Target, serine acetyltransferase from Actinomycetes: MFAGPPVFPHKPIGVFIAPGAVIGRGVTVYQQVTIGKNDIETSPRFGSPTIGDGVYIGAGAKIIGAVTVGAGARVGAGAVVVRDVPAGATVVAGPVRVLERRDEPAAGD

Starting nanobody, numbered sequentially along the chain: QVQLQESGGGLVEAGGSLRLSCLGSGLTSLIIRTGWFRQAPGKEREFVASIMSTNDRTNYADSVKGRFTISRDNAKNTVYLQMSSLKPEDTAVYYCAGFFEDDSSVWGQGTQVTVSS

Modelled complex:
């Protein structure tokens, strides 16, 4: 359900929007965004997202389940949204984690 | 801390109507989704309908669309399932469930609905 056509700054390449999603006016959707359904019937978040007016959704973001992204919110590239986002808020992906490489055992053991 | 109690079940003839109630007690404001599920003898429990507390969005199983309506009355801490055009296939124990942000849930004890032909 769209209140008006989304803005696709780079064509909707790799964009998936699940049935039942509600998309407000003036929503910007970058490439490789998923607005997806949670189809686990016993999940508290069963269902599809509601996206408020003027929301900006950065490339590769995933918005999954019956969550509301409030009007004017900004979803940063690569963010995984599985809870409500307040109107006007900005959410971003977590920082990268650098994992230390384990030392190799001594040769000949 | 949250308890749910179903009521309104009973025997009804095919084509009839029945309204189930799910009365909540305790910290019911913590429930983000309330659902109705049903289980017929020898079958697995199946989803019937649900309603979100935050925006009242509803979902229905295909088998009940157009016949059942879920609603809620916050002043009474009650979620309703209005069932119309009942069929023998709707015969089951109906359960109310509340779902919380932390993925936990609470379930009522169930109410029997029997639809005779």
């Amino acid at each position: 359900m769209f209140a008006g056509p989304p803005v696709f700054p780079h064509k909707p390449i790799g964009v998936f929007i699940a049935p039942g999603a509600v998309i407000g006016r003036g929503v910007t959707v970058y490439q490789q965004v998923t607005i997806g359904k949670n189809d686990i019937e016993t999940s508290p978040r069963f269902g599809s997202p509601t996206i408020g007016d003027g929301v900006y959704i950065g490339a590769g973001a995933k918005i999954i389940g019956a969550v509301t992204v409030g009007a004017g919110a900004r979803v940063g590239a690569g963010a995984v949204v599985v809870r409500d986002v307040p109107a006007g808020a900005t959410v971003v992906a977590g920082p990268v984690r650098v994992l230390e490489r384990r030392d190799e055992p001594a040769a000949g053991d | 801390q949250v308890q749910l109690q179903e009521s309104g079940g009973g025997l009804v003839e095919a084509g009839g109507s029945l309204r189930l109630s799910c009365l909540g007690s305790g910290l019911t404001s913590l429930i983000i989704r309330t659902g109705w599920f049903r289980q017929a003898p020898g079958k697995e429990r199946e989803f019937v309908a649900s309603i979100m507390s935050t925006n009242d969005r509803t979902n229905y199983a295909d088998s009940v669309k157009g016949r059942f309506t879920i609603s809620r009355d916050n002043a009474k801490n009650t979620v309703y399932l209005q069932m119309s055009s009942l069929k023998p296939e709707d015969t089951a124990v109906y359960y109310c469930a509340g779902f919380f942000e932390d993925d936990s849930s609470v379930w009522g004890q169930g109410t029997q609905v029997t639809v005779s032909s």

All structures and changes in binding described here are computed predictions, not laboratory measurements.

The first candidate makes the replacements S50Y, R57N, F99W and D103G in the nanobody, and is predicted to bind far worse. In the starting design, R57 in CDR2 hydrogen-bonds to target T50 and the backbone of G20 and S48, while S50 grazes target F46. In CDR3, F99 rests on target T42 and P44, and D103 also lies against P44. The variant cannot be placed reliably, so no single change can be blamed. The starting design remains the template, the best design so far and the one on which each candidate is built.

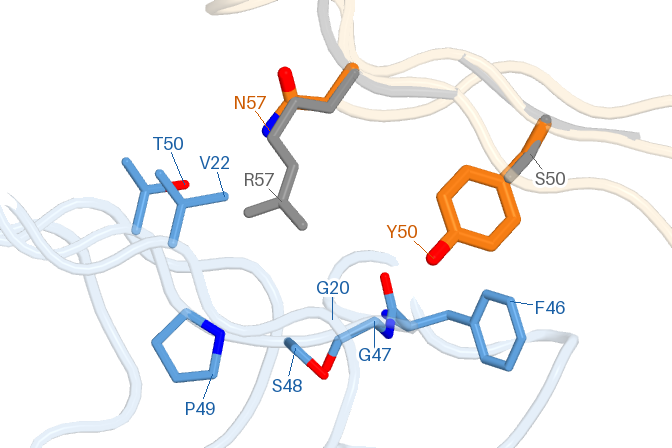
R57N and S50Y are overlaid on the template's pose near target G20, F46, S48 and T50, with old side chains gray, new ones orange and target residues blue. Only one of the repeated predictions is pictured each time, with dashes for its possible hydrogen bonds; the discussion ignores those that don't recur across predictions.

R33L, in CDR1, is expected to reduce affinity sharply. The arginine hydrogen-bonds to the backbone of target E41 and S43 and lies against P44 and F46 in the same loop. With leucine there is no dependable pose. Leucine offers a nonpolar surface but no side-chain hydrogen bonds, which suggests that packing alone cannot hold this loop.

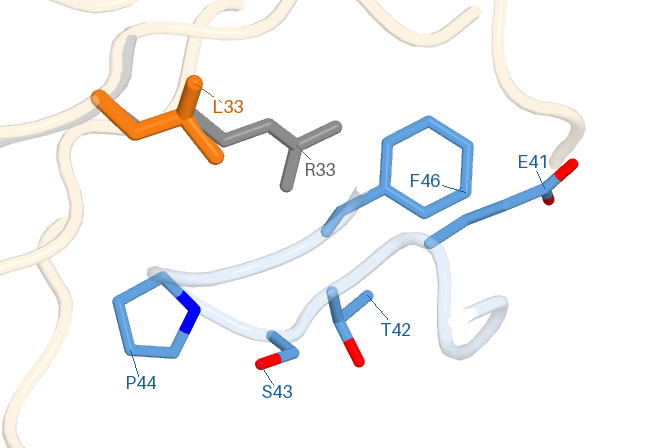
R33L is overlaid on the template's pose beside target E41, S43, P44 and F46.

M52V, in CDR2, is predicted to weaken binding greatly. Methionine sits against target A66, whereas the valine variant has no well-defined position on the target. Both side chains are hydrophobic, so the likely issue is shape: short, branched valine may fail to reach a surface that flexible methionine can.

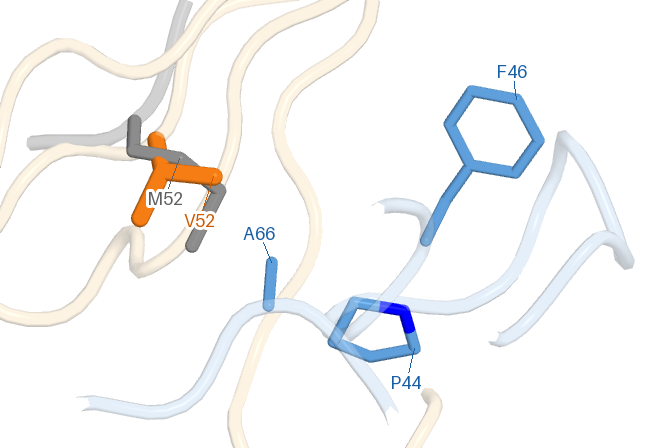
M52V is shown with target P44, F46 and A66.

With R33S, the nanobody is predicted to bind much worse, and its placement becomes uncertain. Serine can form hydrogen bonds, but it is probably too short to reach the backbone of target E41 and S43. It also has little bulk to lay against target P44 and F46.

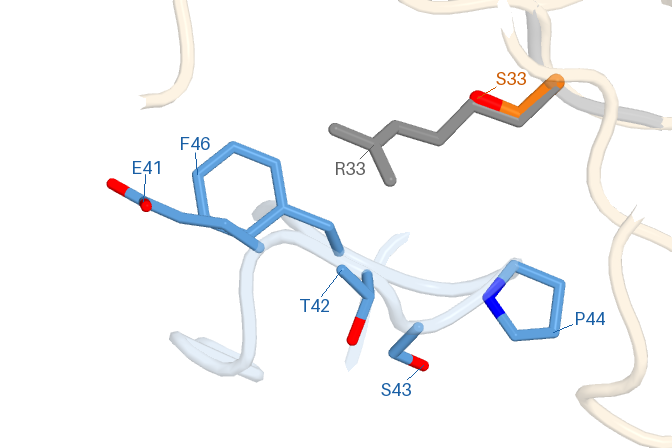
R33S is superimposed on the template's pose near target E41, S43, P44 and F46.

Together, R33E, S50L, F99L and E101D are predicted to destabilize the complex severely. In the template, E101 forms salt bridges with target R45 and R83, and aspartate keeps that charge on a shorter arm. Glutamate at binder position 33 cannot donate arginine's hydrogen bonds, and the two leucines alter the surfaces facing target T42, P44 and F46. No reliable pose emerges to show which change matters most.

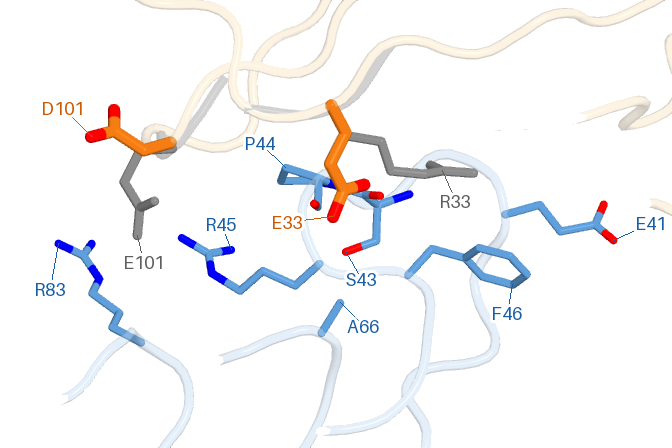
R33E and E101D are laid onto the template's pose with target E41, S43, R45 and R83.

The candidate carrying R33T, R57Q, F99P and F100L is expected to reduce affinity greatly. It removes both arginines that bond to the target's backbone, along with the ring covering target T42 and P44, a proline that binder F100 only brushes. Proline at position 99 may also distort CDR3, but the binding geometry is unresolved and these effects cannot be separated.

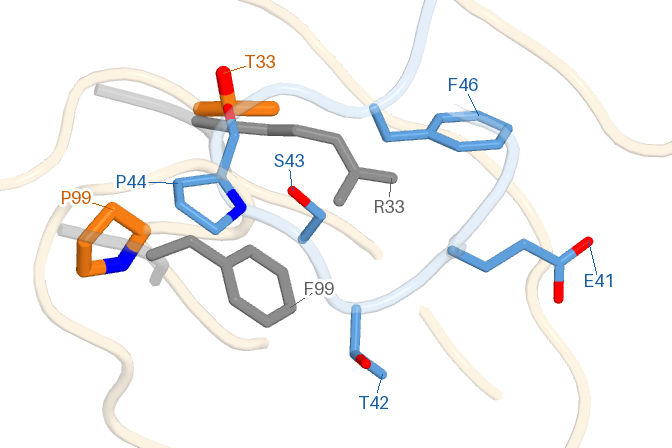
R33T and F99P are overlaid on the template's pose beside target E41, T42, S43 and P44.

Combining I32F, M52N, D56G and R57S is predicted to weaken binding by a wide margin. The template's I32 leans on target P44 and its M52 on target A66, while D56 has no lasting partner. The variant finds no convincing pose. Losing the hydrogen bonds of R57 and putting a polar group in place of M52 are both plausible causes.

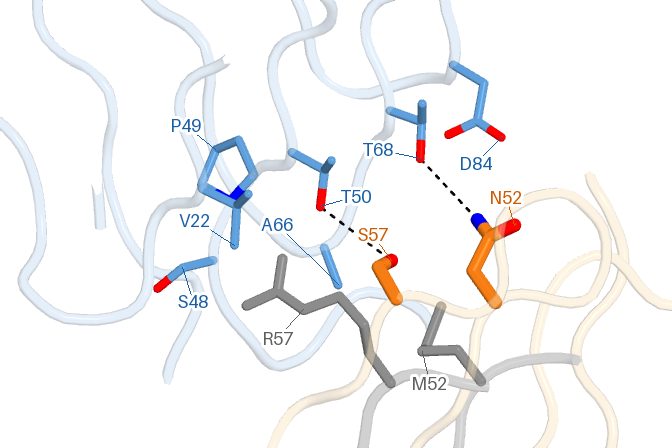
R57S and M52N are shown with target S48, T50, A66 and T68.

T28I leaves predicted binding essentially unchanged. Neither threonine nor isoleucine makes a persistent contact from this CDR1 position, so the added hydrophobic surface apparently has nothing to cover. The template keeps T28.

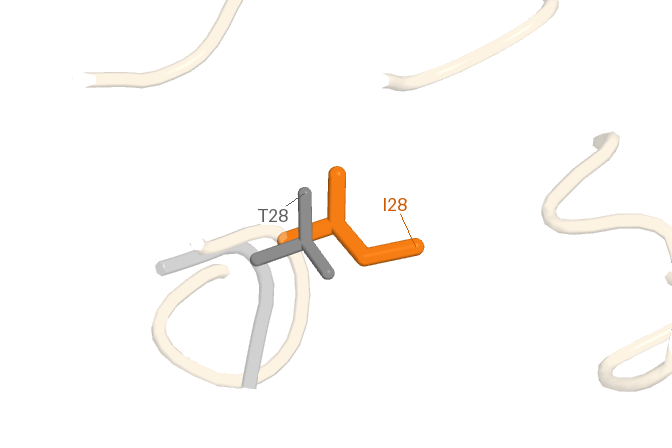
T28I is shown with no target residue near enough to draw.

On its own, F99L is predicted to destabilize the complex substantially. Phenylalanine covers target T42 and P44, and the leucine variant cannot be positioned with confidence. Aromatic faces often pair well with proline rings, so this site may need a broad, flat side chain as much as a hydrophobic one.

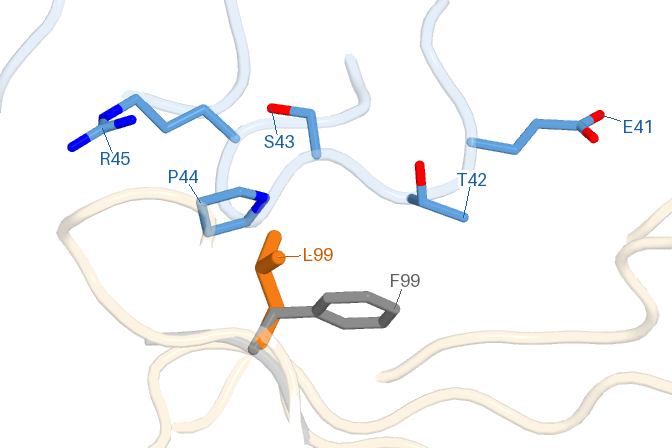
F99L is laid onto the template's pose near target T42 and P44.

F100I is predicted to bind better, and this candidate becomes the template. Both the old and new CDR3 side chains only skim target P44, and binder D103 loses its packing against that proline. The contacts do not explain the gain.

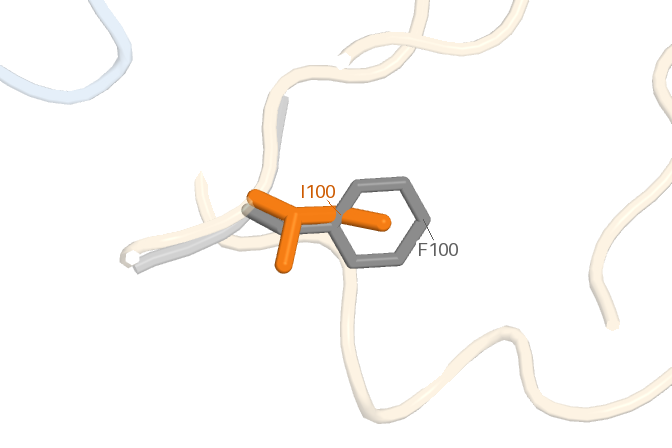
F100I is shown without target residues, as none is close enough to draw.

Adding I32R, R33S, S50P and N59I to the new template is expected to reduce affinity steeply. All four positions face one target loop: I32 lies on its P44 and R45, R33 bonds to its backbone, and N59 and, more lightly, S50 meet its F46. No trustworthy pose remains. R33S was already damaging alone and may be enough to account for this, though an arginine beside target R45 could add charge repulsion.

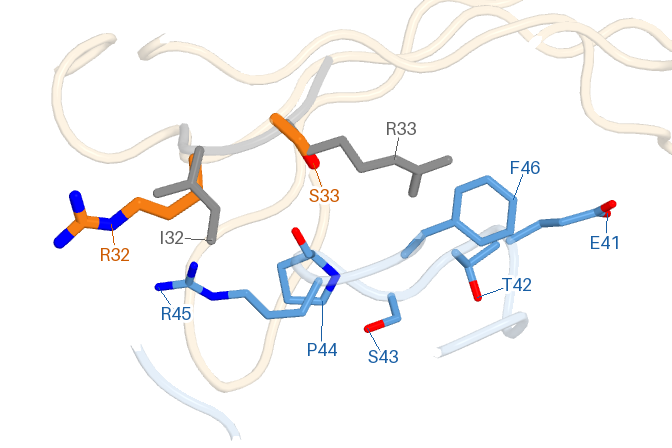
R33S and I32R are superimposed on the template's pose with target E41, S43, P44 and R45.

N59W, in CDR2, is predicted to strengthen binding. Asparagine contacts only target F46, whereas tryptophan spreads across F46, G47 and A66. Nearby, binder N55 gains a hydrogen bond to target T68. The large indole ring probably fills space that asparagine leaves open, and it may help seat the rest of CDR2. W59 joins I100 in the template.

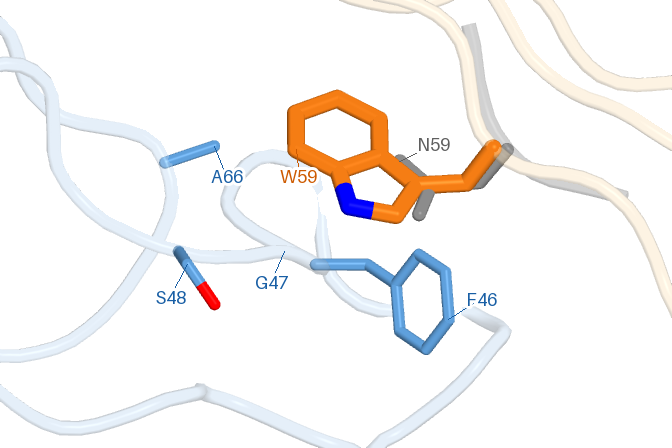
N59W is shown against target F46, G47, S48 and A66.

With I32D, R33N, N55S and E101D, the nanobody is predicted to bind far worse. These replacements put a charge where isoleucine covers target P44 and R45, and shorten the side chains that bond to the target's E41 and S43 backbone, T68 and R45. The shorter groups are still polar but may be out of reach of their partners. The variant's placement is too uncertain to tell.

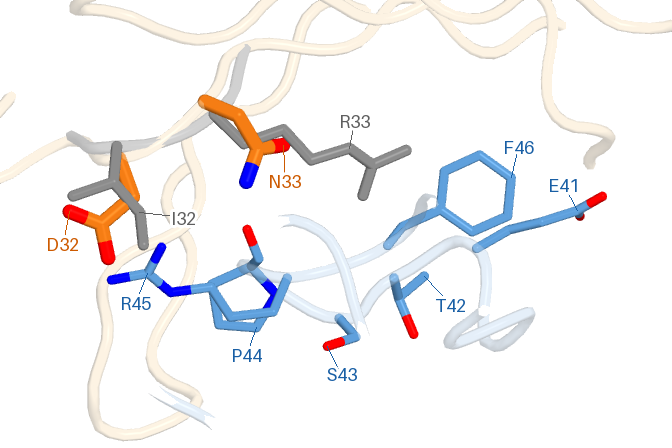
R33N and I32D are overlaid on the template's pose near target E41, S43, P44 and R45.

R57S alone is predicted to weaken binding severely. In this template, the arginine hydrogen-bonds to target T50 and to the backbone of G20, S48 and P49. Serine keeps no stable contact with the target. Arginine's length and its spread of hydrogen-bond donors appear to let it tie together separate stretches of the target chain.

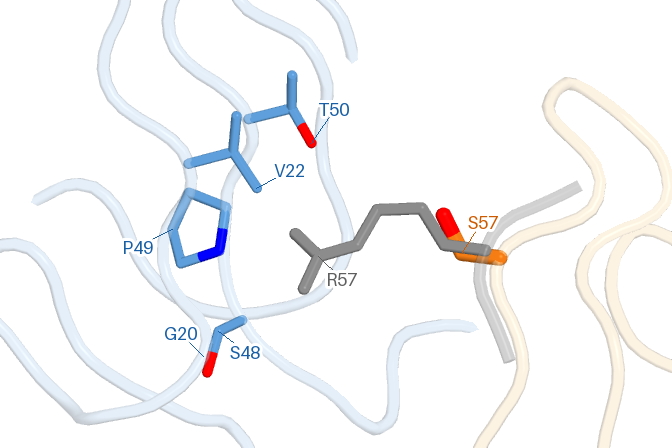
R57S is shown with target G20, S48, P49 and T50.

N55S is expected to reduce affinity greatly. The hydrogen bond from asparagine to target T68 disappears, serine finds no lasting substitute, and binder R57 loses its bond to the backbone of target P49. This suggests that N55 both holds the target directly and helps position the nearby arginine.

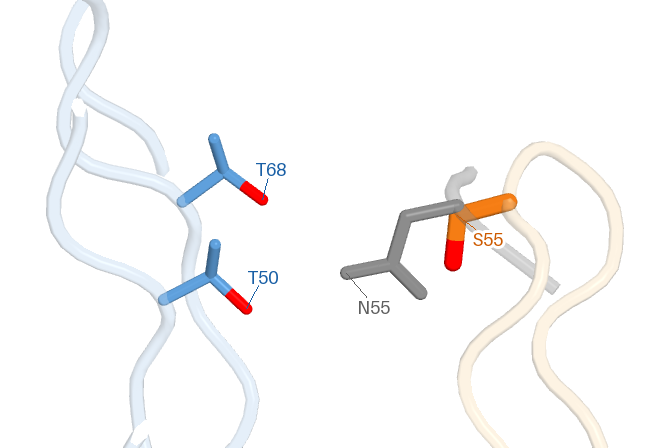
N55S is shown beside target T50 and T68.

The set I32M, R33K, S50D and E101T is predicted to destabilize the complex markedly, and it yields no clear binding geometry. Lysine preserves the charge of R33 but lacks its flat, branched head. Threonine cannot keep the salt bridge to target R45, and aspartate brings a charge close to target F46. Any of these could contribute, so the result does not establish how lysine would fare alone.

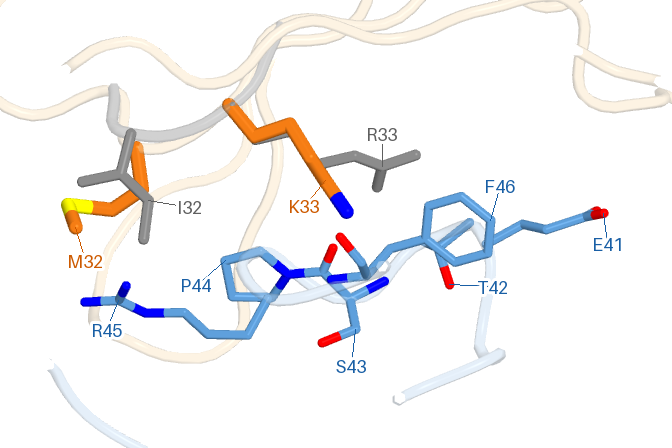
R33K and I32M are laid onto the template's pose beside target E41, S43, P44, R45 and F46.

T54G, D56G, I100F and D103E together are expected to enhance affinity. The longer E103 settles against target P44, which D103 only grazes in the template, and binder N55 gains a hydrogen bond to target T50. T54 gives up a faint touch on target D84, and neither glycine makes a steady contact, though their flexibility may let CDR2 adjust around N55. Position 100 returns to phenylalanine, still at the edge of target P44. No one replacement can take the credit, and all four pass into the template.

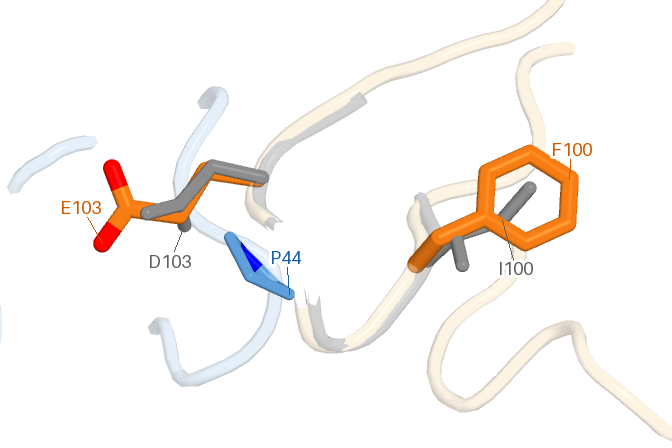
D103E and I100F are shown with target P44.

R57I is predicted to bind worse. Isoleucine merely brushes target T50 and makes none of arginine's hydrogen bonds, and binder N55 loses its own bond to T50. Elsewhere, W59 gains contact with target K37 and E101 forms a salt bridge with target R83. These may soften the loss, but the template keeps R57.

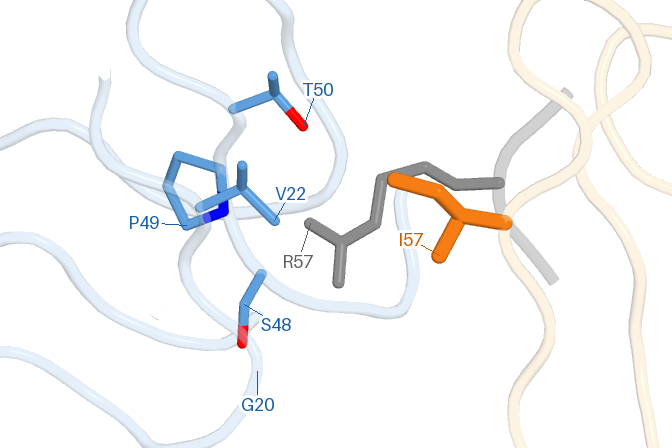
R57I is shown with target G20, S48, P49 and T50.

The best design overall carries T54G, D56G, N59W and D103E, with position 100 back at its original phenylalanine. It is predicted to bind far better than the starting nanobody, and its interface is modelled with moderate confidence.

Final nanobody: QVQLQESGGGLVEAGGSLRLSCLGSGLTSLIIRTGWFRQAPGKEREFVASIMSGNGRTWYADSVKGRFTISRDNAKNTVYLQMSSLKPEDTAVYYCAGFFEDESSVWGQGTQVTVSS

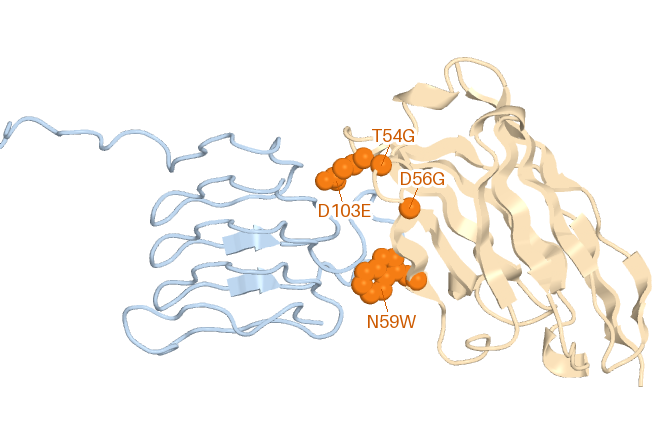
The final complex is shown with the target pale blue, the binder pale orange and the side chains that differ from the start as orange spheres.

Against this target, the predictions favor long hydrogen-bond donors that reach exposed loop backbone. Binder R33 holds target E41 and S43, while R57 holds target G20, S48, P49 and T50. Asparagine at binder position 55 extends that network to target T50 and T68.

Around these polar anchors, they favor broad aromatic or long nonpolar side chains. W59 covers target G20 and F46 through S48, F99 covers target T42 and P44, and M52 reaches target A66. I32 on target P44 and R45, and the E101 salt bridge to R45, also belong to the favored interface, although neither position is varied alone. Framework F37 and F47 line target E41, T42 and F46 and are never replaced. Glycines at binder positions 54 and 56 and glutamate at 103 are favored only as part of a group, and the peripheral positions 28 and 100 tolerate isoleucine.

The predictions argue against trading R33 or R57 for small or aliphatic residues, and against shortening M52, N55 or F99. At those three positions, even a smaller side chain of similar polarity is expected to weaken binding greatly.